Client: My target is a bacterial HicA family toxin from a type II toxin-antitoxin system: MTSVEKLFDRFLNCPSGLRYVEIERVLIYVGFQKILAKGSHVKFKHCNLKSDLIIPVHGNDCKSFYKIYVAKIVKKLMYEKSKK

My starting design is a 73-residue minibinder: GGEEEEEEYTPEDRKLILDFVRENIAELRQGDYDPLPLLRALEEEGAAEVLDPDVREEFERVIAEVEAKLANQ

Co-folded model of the target and the binder:
């Protein structure tokens, strides 16, 4: 497995164990596009997601429940892709 | 400044936590059990403490209901 594939596996199993920058790498790996946002909020777009994903980032990290929330969104995207 | 280094929940963070909790509770009520482990982890990290008392009570009640249903399967 590549380093990003190992990181993705960690993200799926224990997202709260990742730092924000690692979460960002996973999001880009699965097809999100990072959009510059004002203030502490970072925005991501995905072609299969009709609303933007927004993550509050403070001090180069985000709170653990946002990591868990992001992982849930990614898992739902993967499930929908596998159905097709 | 040290204020930017604090881990306190802002009003914006509290709203995002509330919206997140409500969304996952709605999914659990529809029979989507996928959110259950994530909601339990959120509770263990103390994020549930920032919820209004009525939302926290509903959160705990819905989790208990779903766990009871799973025990019967």
């Amino acid at each position: 497995m590549t380093s990003v594939e190992k990181l993705f596996d960690r993200f799926l199993n224990c997202p709260s164990g990742l730092r924000y920058v690692e979460i960002e790498r996973v999001l880009i790996y699965v097809g999100f596009q990072k959009i510059l946002a004002k203030g502490s909020h970072v925005k991501f777009k995905h072609c299969n997601l009709k609303s933007d994903l927004i993550i509050p980032v403070h001090g180069n990290d985000c709170k653990s429940f946002y990591k868990i929330y992001v992982a849930k969104i990614v898992k739902k995207l993967m499930y929908e892709k596998s159905k097709k | 400044g040290g204020e930017e280094e604090e881990e306190e929940y802002t009003p914006e963070d509290r709203k995002l936590i509330l919206d997140f909790v409500r969304e996952n509770i709605a999914e659990l009520r529809q029979g989507d059990y996928d959110p259950l482990p994530l909601l339990r982890a959120l509770e263990e990290e103390g994020a549930a403490e920032v919820l209004d008392p009525d939302v926290r009570e509903e959160f705990e009640r819905v989790i208990a209901e779903v766990e009871a249903k799973l025990a019967n399967q």

How does it sit?

Consultant: The structures and effects I describe are computed predictions, and real binding may differ. The binder's Tyr9, Ile17 and Leu42 gather around target Phe65. Its first helix lays Leu16 against target Tyr66 and Phe20 against target Tyr69, while Glu27 pairs with target Lys72 and Lys76. Its second helix brings Leu38 to target Ile68 and Glu45 to target Ser64.

Client: Is binding diminished in the binder's Tyr9Phe mutant?

Consultant: Yes, predicted binding is diminished. Tyr9 rests on target Lys63 and Phe65, whereas the mutant has no reliable placement. Only the hydroxyl is removed, so it probably helps anchor this loop.

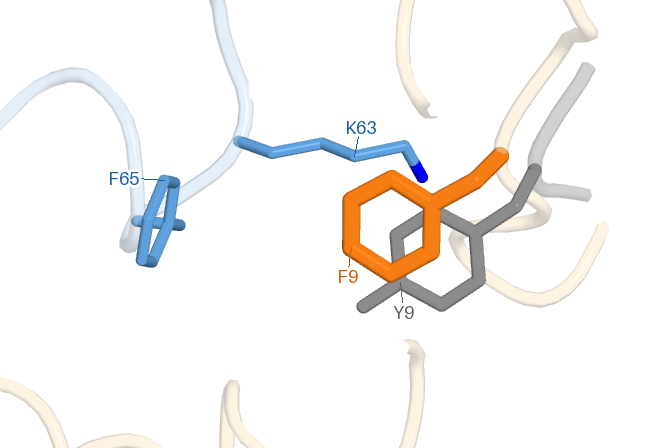
Tyr9Phe, with the old side chain gray, the new one orange, and target Lys63 and Phe65 blue. The close-ups each come from a single predicted structure, whose polar contacts are dashed; only those that persist from model to model count as bonds in the text.

Client: Does Asp13Glu do anything to binding at all?

Consultant: Yes, it strengthens predicted binding and becomes the running best. In the first helix, Asp13 only grazes target Lys63 and Tyr66. Glu13 forms a salt bridge and a hydrogen bond with them, respectively, presumably through its longer reach, although binder Glu27 lets go of target Lys76.

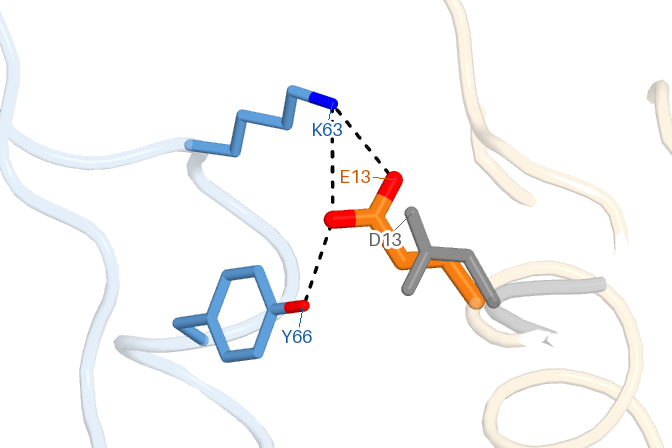
Asp13Glu beside target Lys63 and Tyr66, with the old binder overlaid on the new pose.

Client: Does Glu23Met bind more tightly than the running best?

Consultant: No, far less tightly, by prediction. Glu23 in the first helix pairs with target Lys76, and the mutant finds no convincing pose. Uncharged methionine cannot make that salt bridge, which may be why.

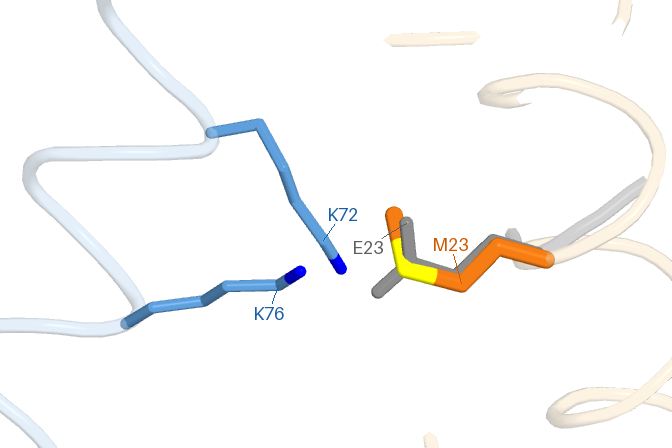
Glu23Met overlaid on the earlier pose, near target Lys72 and Lys76.

Client: Is binding diminished with Glu13Gln/Ile17Glu/Glu23Ile?

Consultant: Yes, it is expected to fall. The binder sits differently: Glu17 leaves target Phe65 and takes over the bonds to Lys63 and Tyr66, Gln13 moves to target His58, and Ile23 loses the bridge to target Lys76. No single change can be blamed.

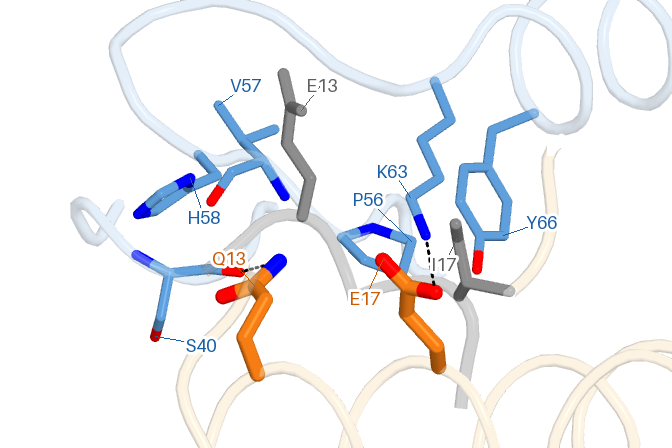
Glu13Gln/Ile17Glu near target His58, Lys63 and Tyr66, with the old binder overlaid on the new pose.

Client: Does Tyr9Pro have any effect?

Consultant: Yes, it greatly weakens predicted binding, leaving no dependable pose. Proline removes the aromatic ring lying against target Lys63 and Phe65, and may also constrain the loop unfavorably.

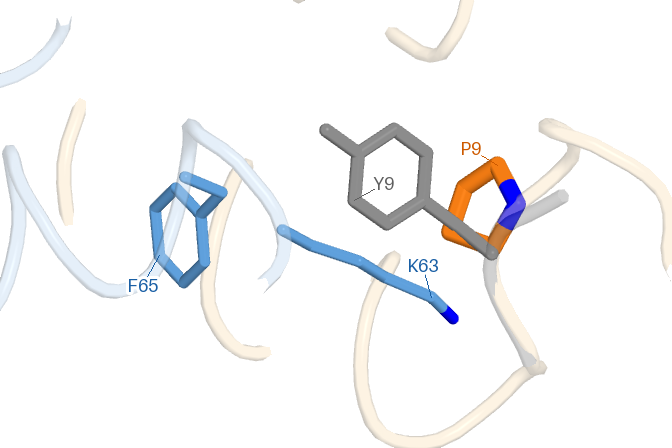
Tyr9Pro overlaid on the earlier pose, beside target Lys63 and Phe65.

Client: Does Ile17Ser/Pro37Gln/Ala41Met bind more tightly than the running best?

Consultant: No, it is modelled as binding far less tightly, with its placement uncertain. Beforehand, Ile17 touches target Phe65, Ala41 touches target Ile68, and Pro37 has no lasting contact. Lost hydrophobic packing or added bulk could be responsible, but the changes are not separated.

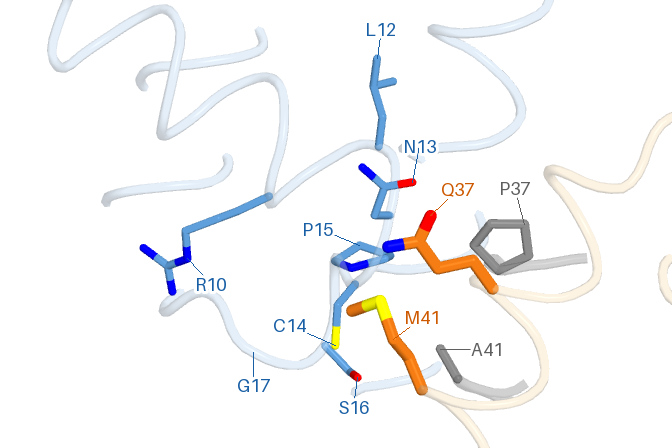
Pro37Gln/Ala41Met overlaid on the earlier pose, near target Asn13, Cys14, Pro15 and Ser16.

Client: Is binding diminished in the Ala47Ile mutant?

Consultant: No, predicted binding is enhanced, and the change joins Glu13 in the running best. Ala47, in a loop, has no steady partner, while isoleucine reaches target Ser64 and Phe65, plausibly extending the hydrophobic cover around that ring. Binder Tyr9 also gains a hydrogen bond to the backbone of target Phe65.

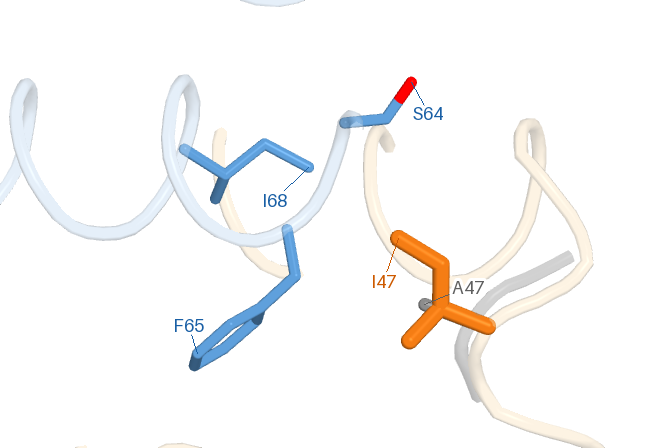
Ala47Ile beside target Ser64, Phe65 and Ile68.

Client: Does Asp34Met/Leu38Val/Ala48Gly do anything at all?

Consultant: Not really; it is predicted to be about neutral and is not kept. Met34 leans on target Lys75, which aspartate only brushes. Val38 keeps target Lys72 but gives up Ile68 and Ala71, and binder Phe20 also loses target Ile68. Binder position 48 stays unengaged. Gains and losses may cancel.

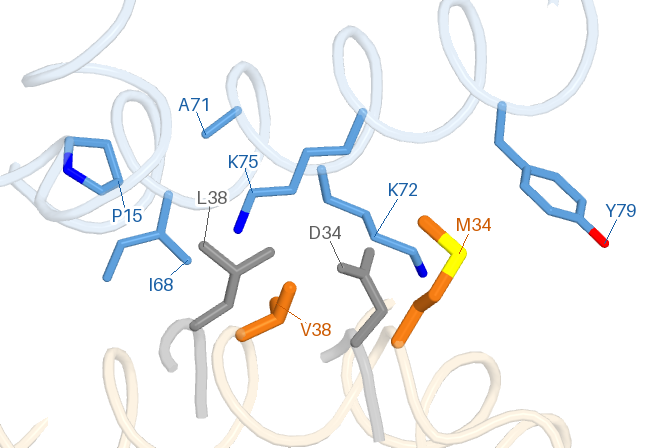
Asp34Met/Leu38Val near target Ile68, Ala71, Lys72 and Lys75.

Client: Does Leu16Phe bind more tightly than the running best?

Consultant: No, far less tightly in the prediction. Leu16 now touches only target Phe65, and phenylalanine adds Tyr66 and Tyr69. Other contacts appear too, while binder Phe20 loses target Ile68 and binder Ile47 loses target Ser64. The contacts do not readily explain so large a drop.

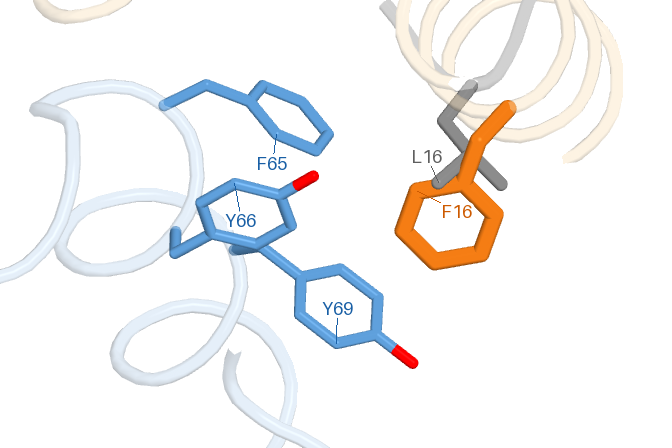
Leu16Phe beside target Phe65, Tyr66 and Tyr69.

Client: Is binding diminished by Glu13Gln alone?

Consultant: Yes, predicted binding drops sharply, and no trustworthy pose emerges. Glu13 bonds to target Lys63 and Tyr66. Glutamine has similar reach but no charge, suggesting that the salt bridge matters. In the earlier triple mutant, Glu17 may have partly stood in for it.

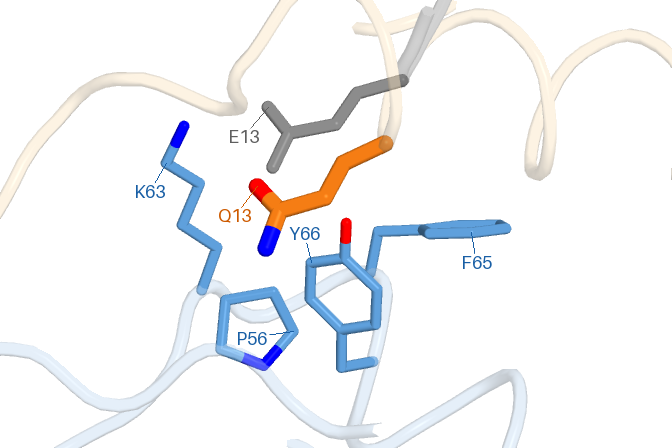
Glu13Gln overlaid on the earlier pose, near target Lys63, Phe65 and Tyr66.

Client: Does Glu45Leu affect binding?

Consultant: Yes, it is expected to weaken it greatly. Glu45 lies against target Ser16 and Ser64, hydrogen bonding to the latter. Leucine touches target Ser64 and Ile68 without that bond, and binder Ile47 slips off target Ser64. These serines seem to prefer a polar partner.

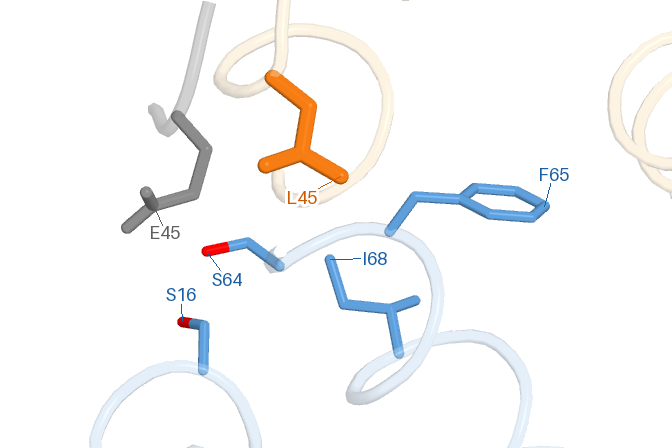
Glu45Leu beside target Ser16, Ser64, Phe65 and Ile68.

Client: Does Phe20Tyr/Glu27Gly/Asp34Ser hold the target more tightly than the running best?

Consultant: No, computed binding is far weaker. Tyr20 keeps phenylalanine's target neighbors, and Ser34, like aspartate, just skims target Lys75. Gly27 loses the salt bridge to target Lys72 and may loosen the helix, though burying tyrosine's hydroxyl could also be costly.

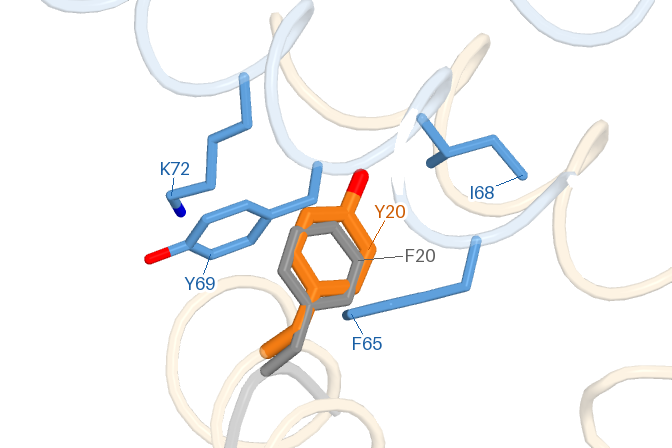
Phe20Tyr among target Phe65, Ile68, Tyr69 and Lys72.

Client: Is binding diminished in Glu13Asp/Phe20Trp/Glu45Asp?

Consultant: Yes, severely, according to the prediction, which gives no settled pose. The shorter acids may fall short of target Lys63 and Ser64, and tryptophan may crowd phenylalanine's place by target Ile68 and Tyr69. Their individual shares are unknown.

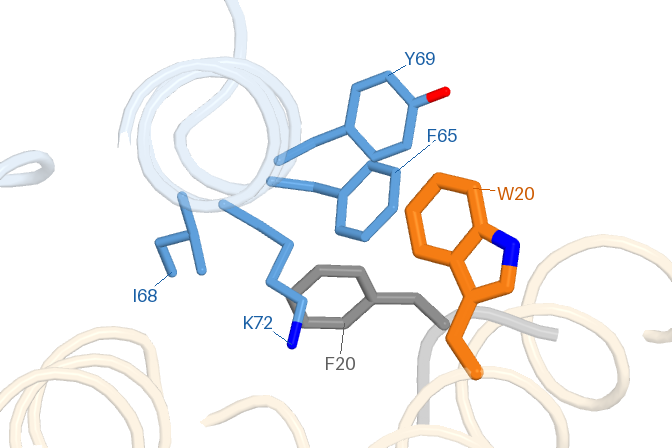
Phe20Trp overlaid on the earlier pose, among target Phe65, Ile68, Tyr69 and Lys72.

Client: Does Glu3Leu/Leu16Phe/Ala41Asn do anything to binding?

Consultant: Yes, it strengthens predicted binding, and all three changes enter the running best. Where Ala41 meets only target Ile68, Asn41 adds Cys14 and Pro15 and hydrogen bonds to the backbone and side chain of target Ser16. Phe16 again spans target Phe65, Tyr66 and Tyr69, while binder position 3 stays unengaged. Binder Asp34 gains bonds to target Lys75, and binder Leu38 trades target Ile68 for Lys75. Since Leu16Phe alone fares badly, its companions evidently matter. Asn41 is the likelier contributor, but is not isolated.

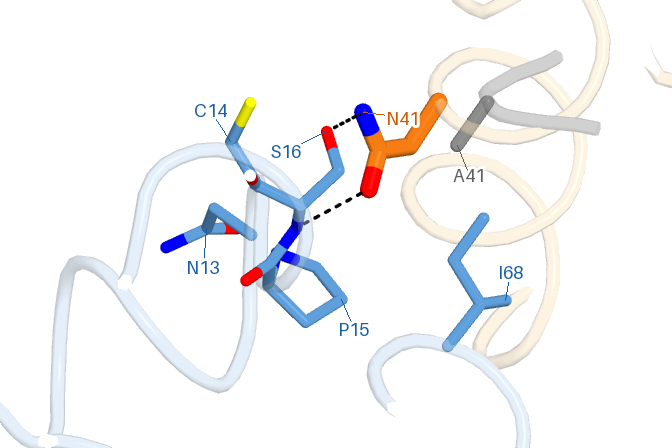
Ala41Asn beside target Cys14, Pro15, Ser16 and Ile68.

Client: Does Phe16Trp/Phe20Leu/Glu27Arg bind more tightly than the running best?

Consultant: No, it is predicted to bind far less tightly and cannot be placed with confidence. Both rings contacting target Phe65 and Tyr69 are replaced, and the acid paired with target Lys72 turns positive. Poor fit, repulsion or both could contribute.

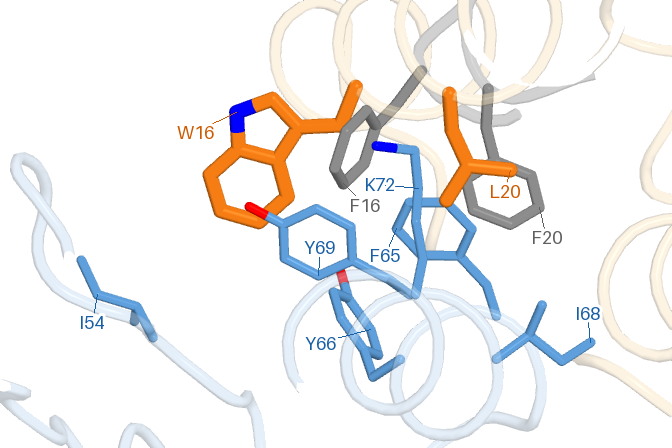
Phe16Trp/Phe20Leu near target Phe65, Tyr66, Ile68, Tyr69 and Lys72.

Client: Is binding diminished in the Ile17Met mutant?

Consultant: Yes, modelled binding is diminished. Both side chains touch target Phe65, so the contacts offer no explanation. Perhaps the stiffer, branched isoleucine fits better.

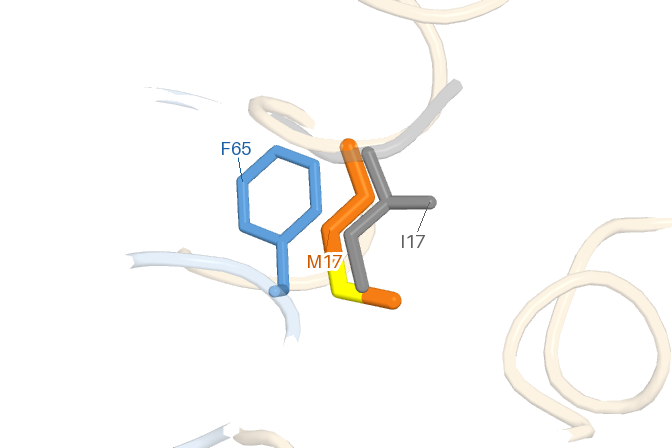
Ile17Met beside target Phe65.

Client: Which design comes out best overall?

Consultant: The one carrying Glu3Leu/Asp13Glu/Leu16Phe/Ala41Asn/Ala47Ile. It is predicted to bind far better than the start, with a confidently modelled interface: GGLEEEEEYTPEERKFILDFVRENIAELRQGDYDPLPLLRNLEEEGIAEVLDPDVREEFERVIAEVEAKLANQ

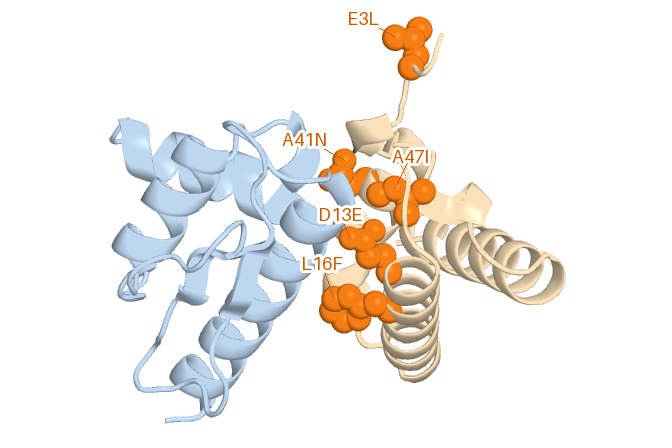
The final complex, with the target pale blue, the binder pale orange, and side chains that differ from the start as orange spheres.

Client: So what does this target want from a binder?

Consultant: The predictions favor a hydrophobic cluster around target Phe65, built from binder Tyr9, Ile17, Phe20, Leu42 and Ile47, with Phe16 succeeding only alongside Leu3 and Asn41. Around it, they favor binder acids facing target lysines: Glu13 with Lys63, Glu23 with Lys76, and Glu27 with Lys72. At binder position 13, both length and charge appear to count. Polar side chains, binder Asn41 and Glu45, suit the patch formed by target Ser16 and Ser64.

In the binder, the predictions argue against losing the hydroxyl or ring of Tyr9, neutralizing Glu13, Glu23 or Glu45, and putting methionine at position 17. Replacements of Phe20 and Glu27 also fare poorly, though they appear only in combination with other changes.